The site on this target poses a mixed chemical problem. Broad aromatic rings lie beside positively charged side chains, with tyrosine hydroxyls and exposed backbone between them. A binder has to cover the rings, answer the charges and leave few polar groups without a partner. Which side chains manage that, and where, is the question followed here.

The target is a cytochrome b5 heme-binding domain-containing protein from the yeast clade that reads the CUG codon as serine, and the binder is a nanobody. All the binding changes below are predictions, not measurements, and the structures are computed too.

Target sequence: MTRSQLALYNGEDKPEMYVAIKGYVYDVTSNAKSYGPGKAYHSLVARDCSRMLGMNILNVAKLYPEDGNSATNEPNHRRSEIDTWSVSDLTERQQATVDKWELFFKKRYRIVAVIVDHGFKTV

Starting nanobody: EVQLQASGGGLVQAGGSLRLSCAASRSISSFFRTGWYRQAPGKQRELVASIWDDGDANYPDSVKGRFAISRDNAENTVYLQMNSLKPEDTAVYYCNTITDEMRDFWGQGTQVTVSS

Folding the sequences together gives this model.
Amino acid sequence: MTRSQLALYNGEDKPEMYVAIKGYVYDVTSNAKSYGPGKAYHSLVARDCSRMLGMNILNVAKLYPEDGNSATNEPNHRRSEIDTWSVSDLTERQQATVDKWELFFKKRYRIVAVIVDHGFKTV
Amino acid sequence: EVQLQASGGGLVQAGGSLRLSCAASRSISSFFRTGWYRQAPGKQRELVASIWDDGDANYPDSVKGRFAISRDNAENTVYLQMNSLKPEDTAVYYCNTITDEMRDFWGQGTQVTVSS
């Protein structure tokens, strides 16, 4: 699954809600209380949120670049994609935080895909 | 529904110690992550200690070696031991938990004031 395909699994474009962590895509559809529109963790849906979890940031709207015409949730379409997934520059503590979230998700949600385009930068 | 009650704050001289308590209204065995946050006036709320369901604890560098978080499942309480307190530790301290259902619960704040 590409990041662009994942972006469709927001509970609106497609009925499923997916969250990716460290490249593994989890089906969180059963937990609309937490992930549904307007809910506390909806900002994690339809993206690899590893960086957000490591940094403890849930407000993606403050991470969007003002690209002259688009503060958009459509990664790769405009070559202006917000990096919500990269963790290599985070502190050891922040990376350990991502690992704890990954273990939490593995215990509770089914893995449905793997992200295949994290190795490619959108230019 | 989870109720969290934070207590143990107060006034203490620099170099002193305080122990904060976060008492839960139900078993803490369902808590995935419990943390202590602090917020000083004009600053953003920051995490100062967390303890995960496997007992692993994490601290930012600003408090590492001075603060210790622990769980007492029998008392349904999470503690923050704060040692070698500094004036910059002055803040309102909040406990928070994320349950195994991905639900957030927050306690009321307890004021910690460290005088020089």
């Amino acid at each position: 699954m590409t990041r662009s395909q994942l972006a469709l699994y927001n509970g609106e474009d497609k009925p499923e809600m997916y969250v990716a962590i460290k490249g593994y895509v989890y089906d969180v559809t059963s937990n609309a209380k937490s992930y549904g529109p307007g809910k506390a963790y909806h900002s994690l849906v339809a993206r690899d949120c590893s960086r957000m979890l490591g940094m403890n940031i849930l407000n993606v709207a403050k991470l969007y670049p003002e690209d002259g015409n688009s503060a958009t949730n459509e990664p790769n379409h405009r070559r202006s994609e917000i990096d919500t997934w990269s963790v290599s520059d985070l502190t050891e503590r922040q990376q350990a935080t991502v690992d704890k979230w990954e273990l939490f998700f593995k215990k509770r949600y089914r893995i449905v895909a793997v992200i295949v385009d994290h190795g490619f930068k959108t230019v | 529904e989870v109720q969290l009650q934070a207590s143990g704050g107060g006034l203490v001289q620099a170099g002193g110690s305080l122990r904060l308590s976060c008492a839960a209204s139900r078993s803490i065995s369902s808590f995935f992550r419990t943390g202590w946050y602090r917020q000083a006036p004009g600053k953003q709320r920051e995490l100062v200690a967390s303890i995960w369901d496997d007992g692993d604890a994490n601290y930012p560098d600003s408090v590492k070696g001075r603060f210790a978080i622990s769980r007492d499942n029998a008392e349904n309480t999470v503690y923050l031991q704060m040692n070698s307190l500094k004036p910059e530790d002055t803040a309102v301290y909040y406990c928070n938990t994320i349950t195994d259902e991905m639900r957030d619960f927050w306690g009321q704040g307890t004021q910690v004031t460290v005088s020089s």

Residues are numbered sequentially along each chain as shown, not by an antibody scheme.

In the starting model, the binder's Phe32 (CDR1) lies against the target's Trp101 and Phe104. In CDR2, Trp52 covers Thr97, Lys100 and Trp101, Asp54 and Asp56 form salt bridges with Lys100, and Asn58 rests on Arg93. In CDR3, Ile98 touches Trp101, Met102 sits among Ser34, Tyr35, Tyr41, Trp101 and Phe104, and Asp104 hydrogen-bonds to Tyr41. The backbones of Asp100, Glu101 and Met102 hydrogen-bond to Arg108, Asn31 and Ser34. Arg103 lies near Lys33, a like charge. This design is the first running best.

## Variant 1: Asp54→Glu + Ile98→Phe

Asp54→Glu + Ile98→Phe is likely a setback. In the running best, Asp54 pairs with the target's Lys100 and Ile98 packs against Trp101. The variant's modelled placement is too uncertain to show what replaces those contacts. Glu keeps the acid's charge while Phe is much bulkier than Ile, but the pair cannot be separated here. Neither mutation is carried forward.

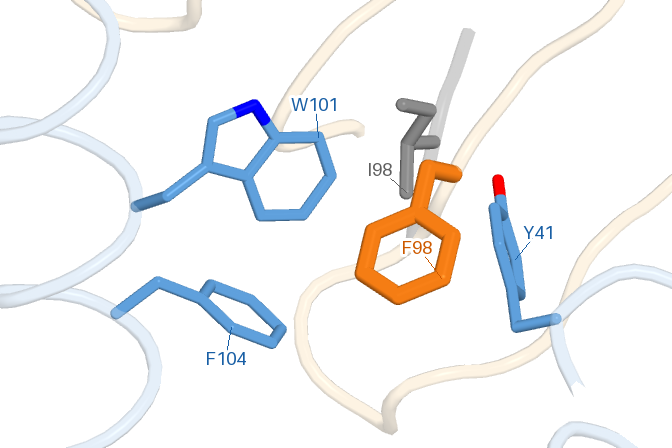
Close-up of Ile98→Phe, old side chain gray and new one orange, with the target's Tyr41, Trp101 and Phe104 in blue. In every panel, a dashed line is a polar contact in that particular model; the text goes by what most predictions agree on, which may be fewer bonds.

## Variant 2: Met102→Gln + Asp104→Leu

mutation: Met102→Gln + Asp104→Leu | predicted binding call: improved relative to the running best. Residue 102 keeps its backbone hydrogen bond to the target's Ser34 and its place among the aromatic rings, and the Gln side chain adds hydrogen bonds to Tyr35 and Tyr109. At 104, Asp's hydrogen bond to Tyr41 gives way to Leu packing on Ala40 and Tyr41. A polar group facing tyrosine hydroxyls and a greasy one facing Ala40 both seem suitable, though the credit is shared. Both mutations join the running best.

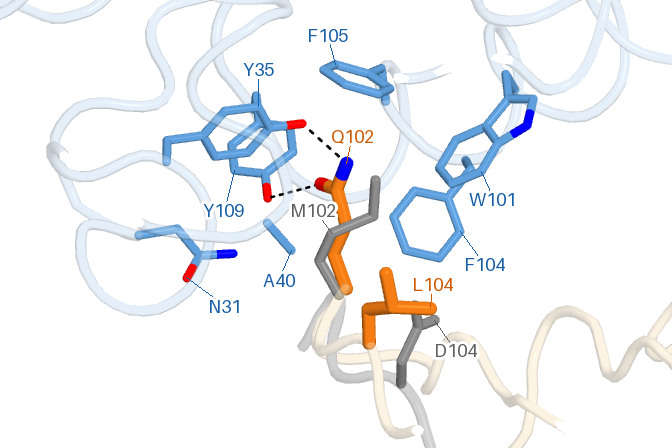
Close-up of Met102→Gln and Asp104→Leu, with the target's Asn31, Tyr35, Ala40, Trp101, Phe104, Phe105 and Tyr109.

## Variant 3: Gln102→Leu + Leu104→Thr

[CDR3, both positions] Gln102→Leu + Leu104→Thr in the binder — predicted to weaken binding to the target by a large margin. This swaps the character of both sites: the polar side chain at 102 becomes greasy, and the greasy one at 104 becomes small and partly polar. The model gives no dependable placement, so the new contacts cannot be read, nor the blame divided. The running best stands.

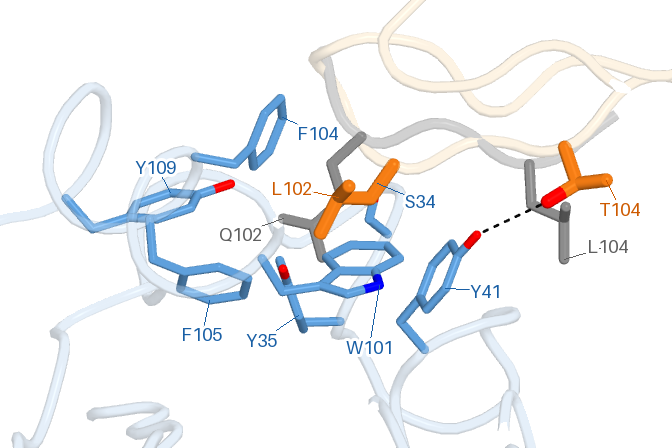
Close-up of Gln102→Leu and Leu104→Thr, with the target's Ser34, Tyr35, Tyr41, Trp101, Phe104, Phe105 and Tyr109.

## Variant 4: Phe32→Trp

It seems that the Phe32→Trp variant binds the target more strongly than the running best, by prediction. Residue 32, in CDR1, touches the target's Lys100, Trp101 and Phe104 before and after. The larger aromatic side chain probably covers more of the same surface. Separately, the binder's Lys64 no longer sits close to Arg93, a like charge. Trp32 is carried forward.

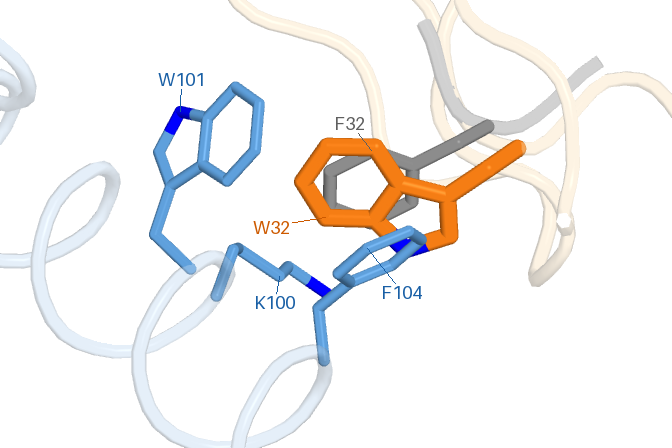
Close-up of Phe32→Trp, with the target's Lys100, Trp101 and Phe104.

## Variant 5: Gln102→Leu

The Gln102→Leu variant is set against the running best, and its binding to the target is predicted to be far inferior. Leu102 keeps the backbone hydrogen bond to Ser34 and still packs on Tyr35, Tyr41, Trp101 and Phe104. What it loses are the side-chain hydrogen bonds to Tyr35 and Tyr109, which Leu cannot make. That loss is the likeliest reason, although the binder's Tyr37 also drops a hydrogen bond to Asn56 and Leu104 moves off Ala40. Gln102 stays.

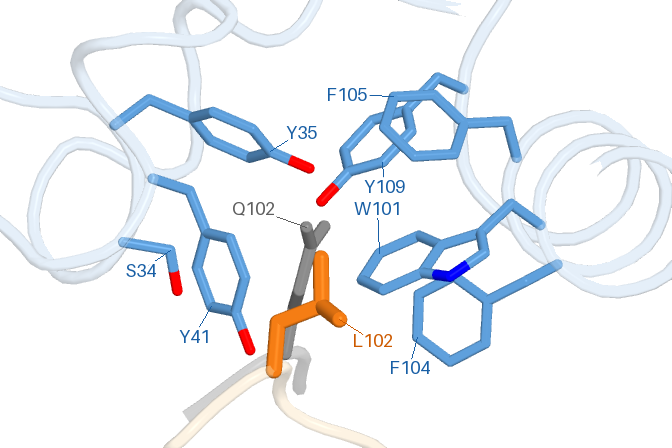
Close-up of Gln102→Leu, with the target's Ser34, Tyr35, Tyr41, Trp101, Phe104, Phe105 and Tyr109.

## Variant 6: Trp32→Phe + Ile98→Trp

Trp32→Phe + Ile98→Trp is likely a large setback. The first mutation undoes variant 4; the second puts a big ring in CDR3 where Ile98 had packed on the target's Trp101. The predicted pose is not reliable enough to compare contacts. Bulk at 98 may be part of the trouble, but the paired change leaves that open. The running best keeps Trp32 and Ile98.

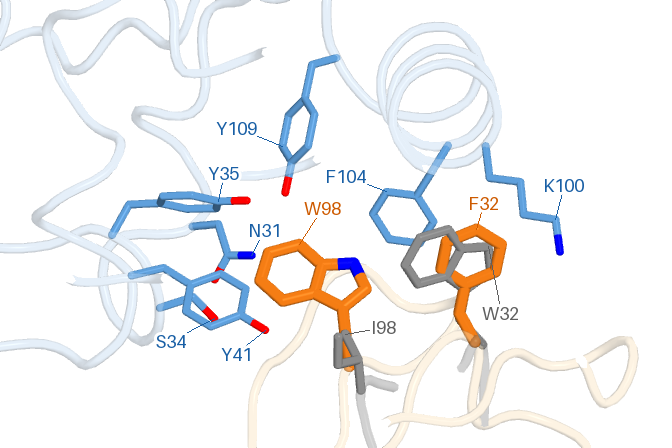
Close-up of Ile98→Trp and Trp32→Phe, with the target's Asn31, Ser34, Tyr35, Tyr41, Lys100, Phe104 and Tyr109.

## Variant 7: Arg103→Lys

mutation: Arg103→Lys | predicted binding call: strongly weakened relative to the running best. In CDR3, Arg103 only grazes the target's Lys33 and Ser34, and Lys103 makes no lasting contact at all. Elsewhere, Asn58 comes away from Arg93 and Leu104 from Ala40. The charge is unchanged and the lost contacts are modest, so they do not account for so large a drop. Arg103 is retained.

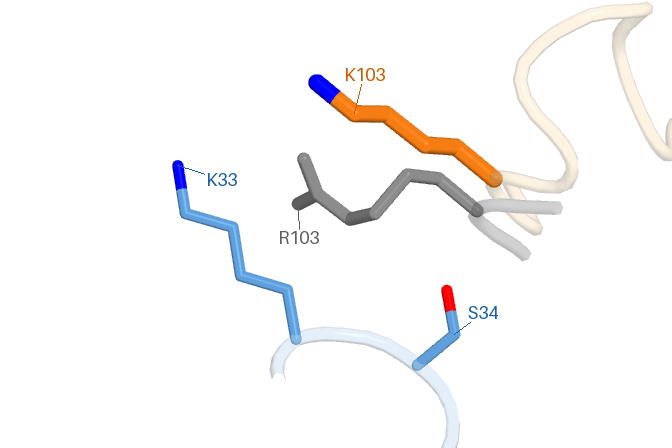
Close-up of Arg103→Lys, with the target's Lys33 and Ser34.

## Variant 8: Trp32→Phe + Ile98→Leu

[CDR1 and CDR3] Trp32→Phe + Ile98→Leu in the binder — predicted to weaken binding to the target by a large margin. Phe32 still meets Lys100, Trp101 and Phe104, and Leu98 touches Tyr41 as well as Trp101. The binder's Asp56 even gains a salt bridge with Arg93. Against that, Tyr37 loses its hydrogen bond to Asn56 and Leu104 its packing on Ala40. This balance does not explain the size of the loss, and the two mutations remain entangled. Neither is kept.

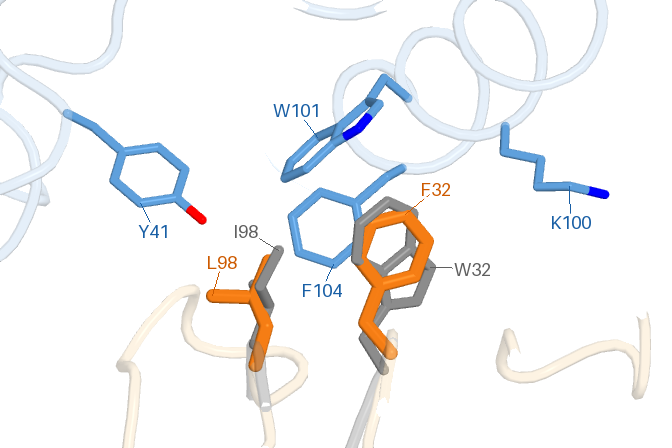
Close-up of Trp32→Phe and Ile98→Leu, with the target's Tyr41, Lys100, Trp101 and Phe104.

## Variant 9: Asp100→Leu

It seems that the Asp100→Leu variant binds the target less strongly than the running best, by prediction. Asp100, in CDR3, holds the target's Arg108 twice, through a backbone hydrogen bond and a side-chain salt bridge. Leu100 has neither, and makes only slight contact with Phe104 and Arg108. Gln102 also stops packing on Tyr41. Removing a negative charge that faces an arginine is the probable cost. Asp100 remains.

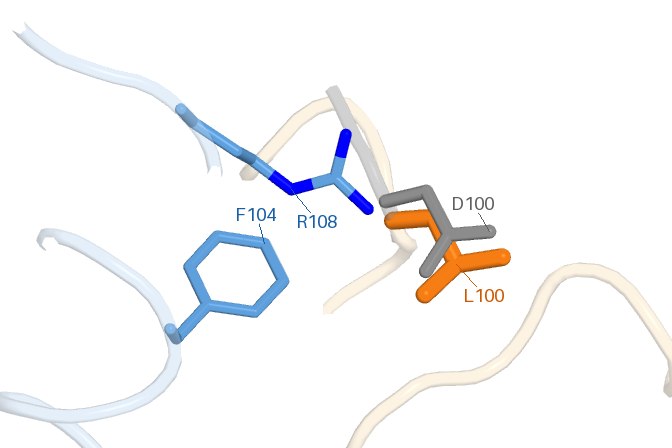
Close-up of Asp100→Leu, with the target's Phe104 and Arg108.

## Variant 10: Asp54→Glu

The Asp54→Glu variant is set against the running best, and its binding to the target is predicted to be superior. Both acids, in CDR2, form a salt bridge with the target's Lys100, so the key charge pairing is preserved. Nearby, the binder's Asp61 gains a salt bridge with Arg93, while Asp56 no longer packs on Lys100. That extra pairing may help. Glu54, which was also part of variant 1, now enters the running best by itself.

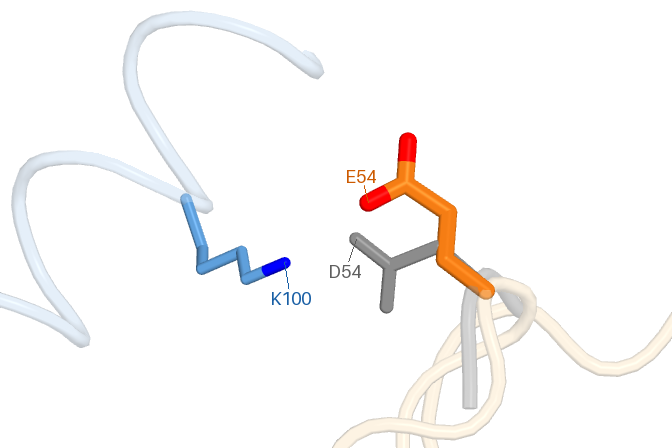
Close-up of Asp54→Glu, with the target's Lys100.

## Variant 11: Arg103→Lys

Arg103→Lys, tried again now that Glu54 is in place, is likely a large setback. Lys103 sits close to the target's Lys33, a like charge. Around it, Glu101 loses its backbone hydrogen bond to Asn31, and Leu104 loses its packing on Ala40 and Tyr41. The CDR3 contacts seem to loosen together, though why so similar a residue should cause this is not evident. Arg103 stays again.

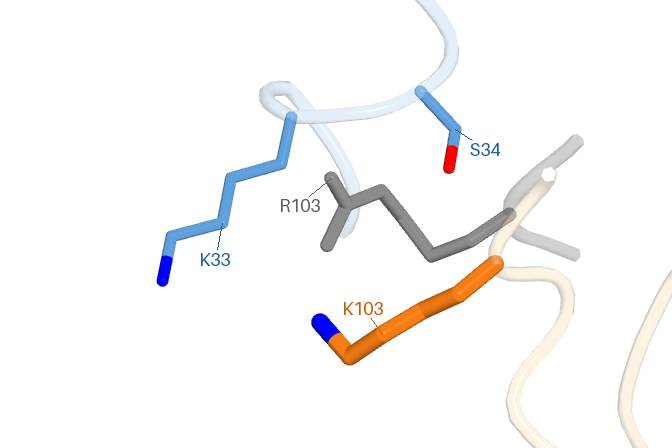
Close-up of Arg103→Lys, with the target's Lys33 and Ser34.

## Variant 12: Asp100→Met

mutation: Asp100→Met | predicted binding call: strongly weakened relative to the running best. Met100 keeps the backbone hydrogen bond to the target's Arg108 but has no charge with which to form the salt bridge. Gln102 shifts too, picking up Tyr109 and giving up its packing on Tyr41 and Trp101. With the backbone bond intact, the missing charge is the likelier reason. The running best keeps Asp100.

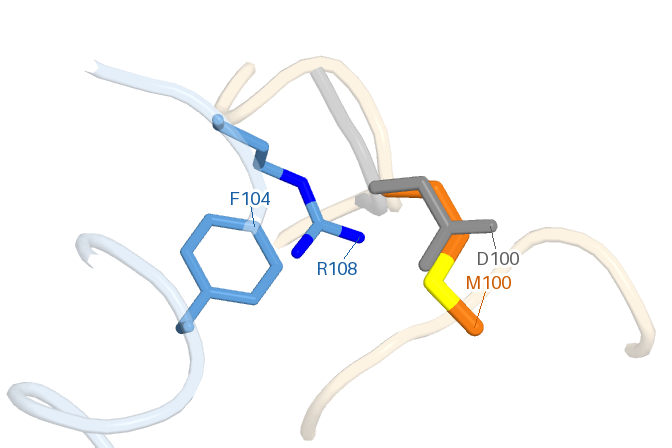
Close-up of Asp100→Met, with the target's Phe104 and Arg108.

## Variant 13: Leu104→Gly

[CDR3] Leu104→Gly in the binder — predicted to weaken binding to the target by a large margin. Leu104 packs on the target's Ala40 and Tyr41; Gly has no side chain to do so. The model does not commit to a placement for the variant, so only the loss of that greasy surface can be inferred. Leu104 stays.

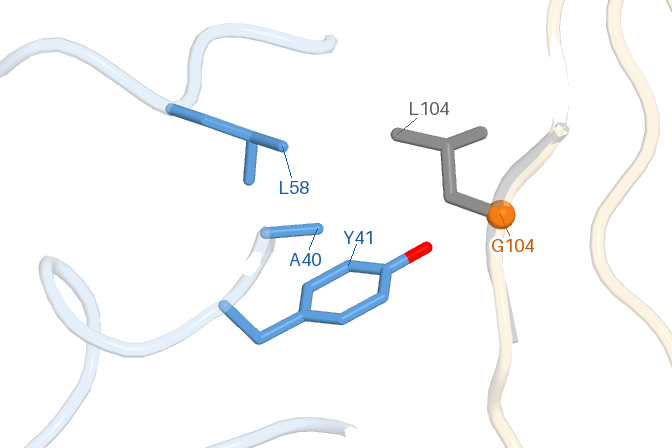
Close-up of Leu104→Gly, the variant laid onto the earlier design's pose, with the target's Ala40, Tyr41 and Leu58.

## Variant 14: Gln102→Met + Leu104→Ala

It seems that the Gln102→Met + Leu104→Ala variant binds the target far less strongly than the running best, by prediction. Met102 is the starting residue, unable to replace Gln's side-chain hydrogen bonds to Tyr35 and Tyr109, and Ala104 offers less surface to Ala40 and Tyr41. Either could hurt, but the pose is uncertain and the effects are not separated. Both mutations are dropped.

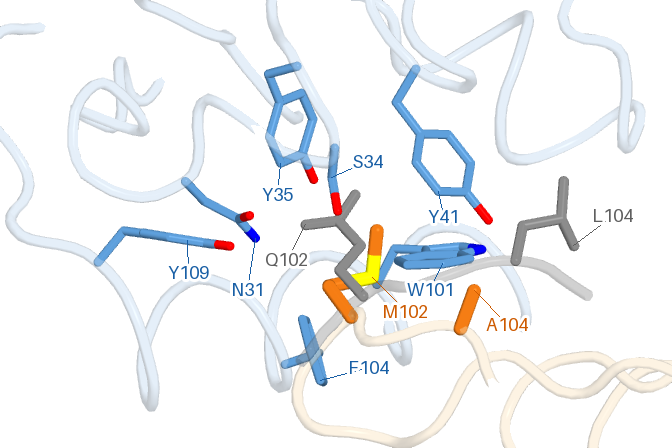
Close-up of Gln102→Met and Leu104→Ala, with the target's Asn31, Ser34, Tyr35, Tyr41, Trp101, Phe104 and Tyr109.

## Variant 15: Tyr59→Gln

The Tyr59→Gln variant is set against the running best, and its binding to the target is predicted to be nearly indistinguishable. Tyr59, at the end of CDR2, gives a backbone hydrogen bond to the target's Arg93; Gln59 merely brushes that residue. Asp61 loses its salt bridge with Arg93 as well. These contacts appear to count for little in the prediction. With no gain, Tyr59 is kept.

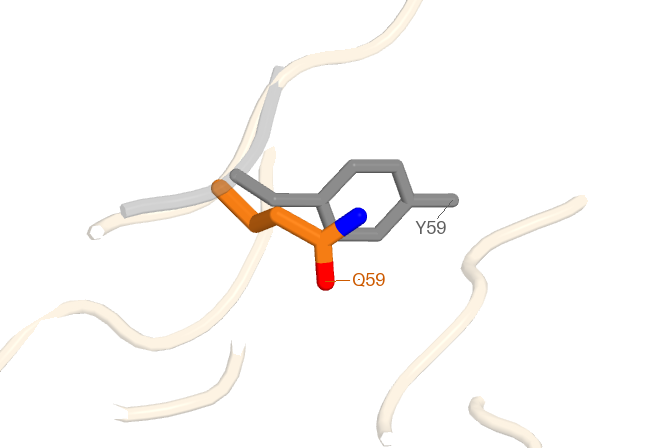
Close-up of Tyr59→Gln, where no target residue is close enough to be drawn.

## Variant 16: Ile98→Val

Ile98→Val is likely an improvement. Both side chains pack on the target's Trp101, and no other contact changes, so the contacts do not explain the gain. Val is slightly smaller than Ile and shares its branching next to the backbone, which may suit this spot in CDR3. Val98 is carried forward.

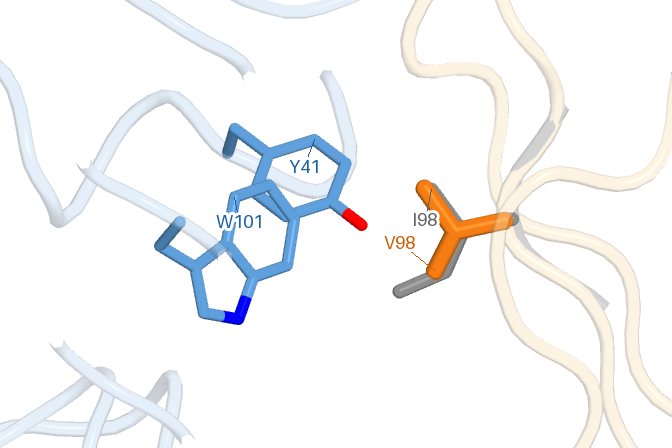
Close-up of Ile98→Val, with the target's Tyr41 and Trp101.

## Variant 17: Glu54→Asp + Ala57→Thr

mutation: Glu54→Asp + Ala57→Thr | predicted binding call: strongly weakened relative to the running best. Asp54 still forms the salt bridge with the target's Lys100, and Asp56 gains packing on it. Residue 57, also in CDR2, has no lasting contact with the target as Ala or as Thr. The listed contacts therefore leave the loss unexplained, and the pair is unresolved. Glu54 and Ala57 remain.

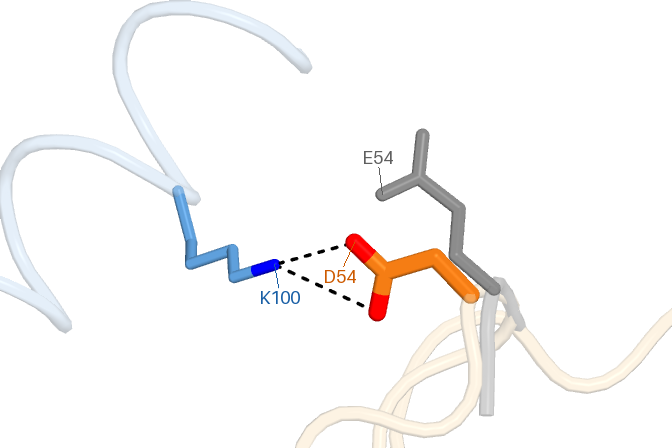
Close-up of Glu54→Asp, with the target's Lys100.

## Variant 18: Arg33→Thr + Ala57→Thr

[CDR1 and CDR2] Arg33→Thr + Ala57→Thr in the binder — predicted to strengthen binding to the target. Arg33 gives up a hydrogen bond to the target's Asn56, and neither new Thr holds a steady contact. The framework makes up ground: Gln44 hydrogen-bonds to the backbone of Lys62, and Leu47 packs on Asn56 and Arg93. Tyr37 leaves Asn56, and Glu54 loses its salt bridge with Lys100. Replacing bulky, charged Arg may let the framework settle closer, but the credit is shared. Both Thr residues join the running best.

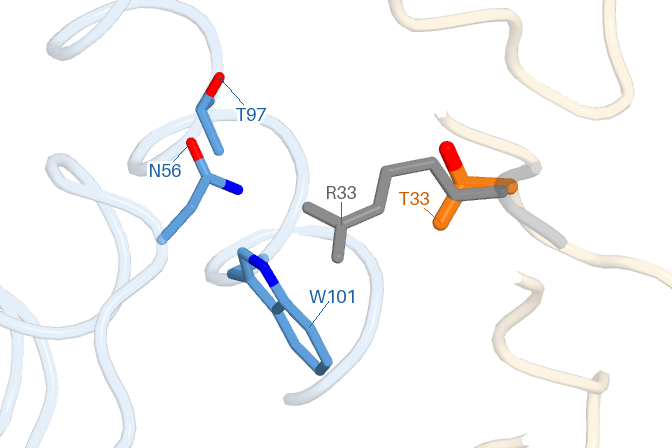
Close-up of Arg33→Thr, with the target's Asn56, Thr97 and Trp101.

## Variant 19: Asp100→Met

It seems that the Asp100→Met variant, now built on Thr33, Thr57 and Val98, binds the target far less strongly than the running best, by prediction. Asp100 again starts with its backbone hydrogen bond and salt bridge to Arg108. The variant's placement is too doubtful to tell which survives, but Met cannot supply the negative charge. Asp100 stays.

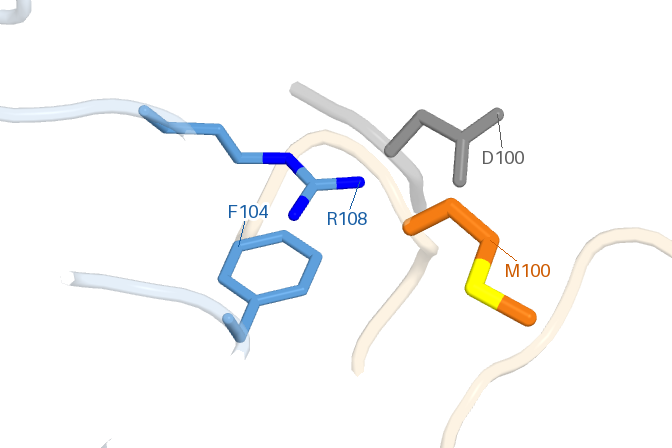
Close-up of Asp100→Met, with the target's Phe104 and Arg108.

## The overall best

Variant 18 is the overall best, predicted to bind far more strongly than the starting design. It carries Phe32→Trp, Arg33→Thr, Asp54→Glu, Ala57→Thr, Ile98→Val, Met102→Gln and Asp104→Leu.

Final nanobody: EVQLQASGGGLVQAGGSLRLSCAASRSISSFWTTGWYRQAPGKQRELVASIWDEGDTNYPDSVKGRFAISRDNAENTVYLQMNSLKPEDTAVYYCNTVTDEQRLFWGQGTQVTVSS

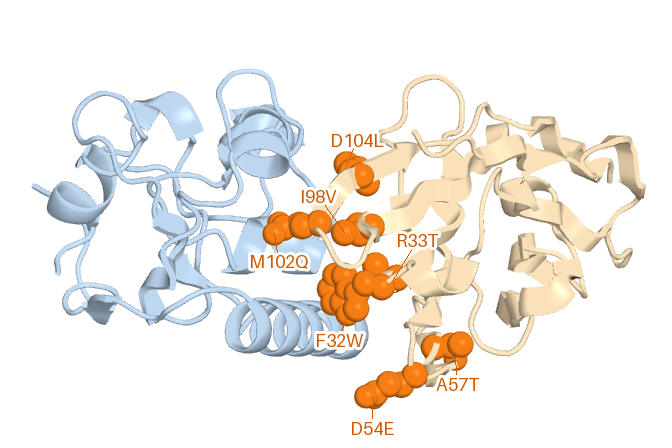
The whole final complex, target pale blue and binder pale orange, with the side chains that differ from the start as orange spheres.

## What this target wants from a binder

The predictions favor a CDR3 that mixes polar, charged and greasy side chains in a set order. Position 100 wants an acid facing the target's Arg108: Leu and Met both do worse. Position 102 wants Gln, which packs among the rings while hydrogen-bonding to Tyr35 and Tyr109; Leu alone costs a great deal. Position 104 wants a greasy side chain with some size against Ala40 and Tyr41. Gly alone fares badly there, while the evidence against Thr and Ala comes only from paired changes.

Position 98 favors compact, branched Val against Trp101. Phe, Trp and Leu appear only in losing pairs, so the case against them is suggestive. Position 103 is best left as Arg, since Lys is a large predicted loss both times, for reasons the contacts do not make clear.

In CDR1, position 32 favors a broad aromatic, Trp over Phe, across Lys100, Trp101 and Phe104. In CDR2, acids suit Lys100. Glu54 improves on Asp when changed alone, yet in the final model Asp56 holds that salt bridge, so Glu54's exact role is uncertain. Thr33 and Thr57 help as a pair, with neither credited separately. Position 59 seems tolerant.

What to avoid, on these predictions, is removing the acid that faces Arg108, putting a purely greasy side chain at 102, or stripping the greasy surface from 104. Similar contacts are no guarantee either: several variants keep most of theirs and are still predicted to bind much less strongly.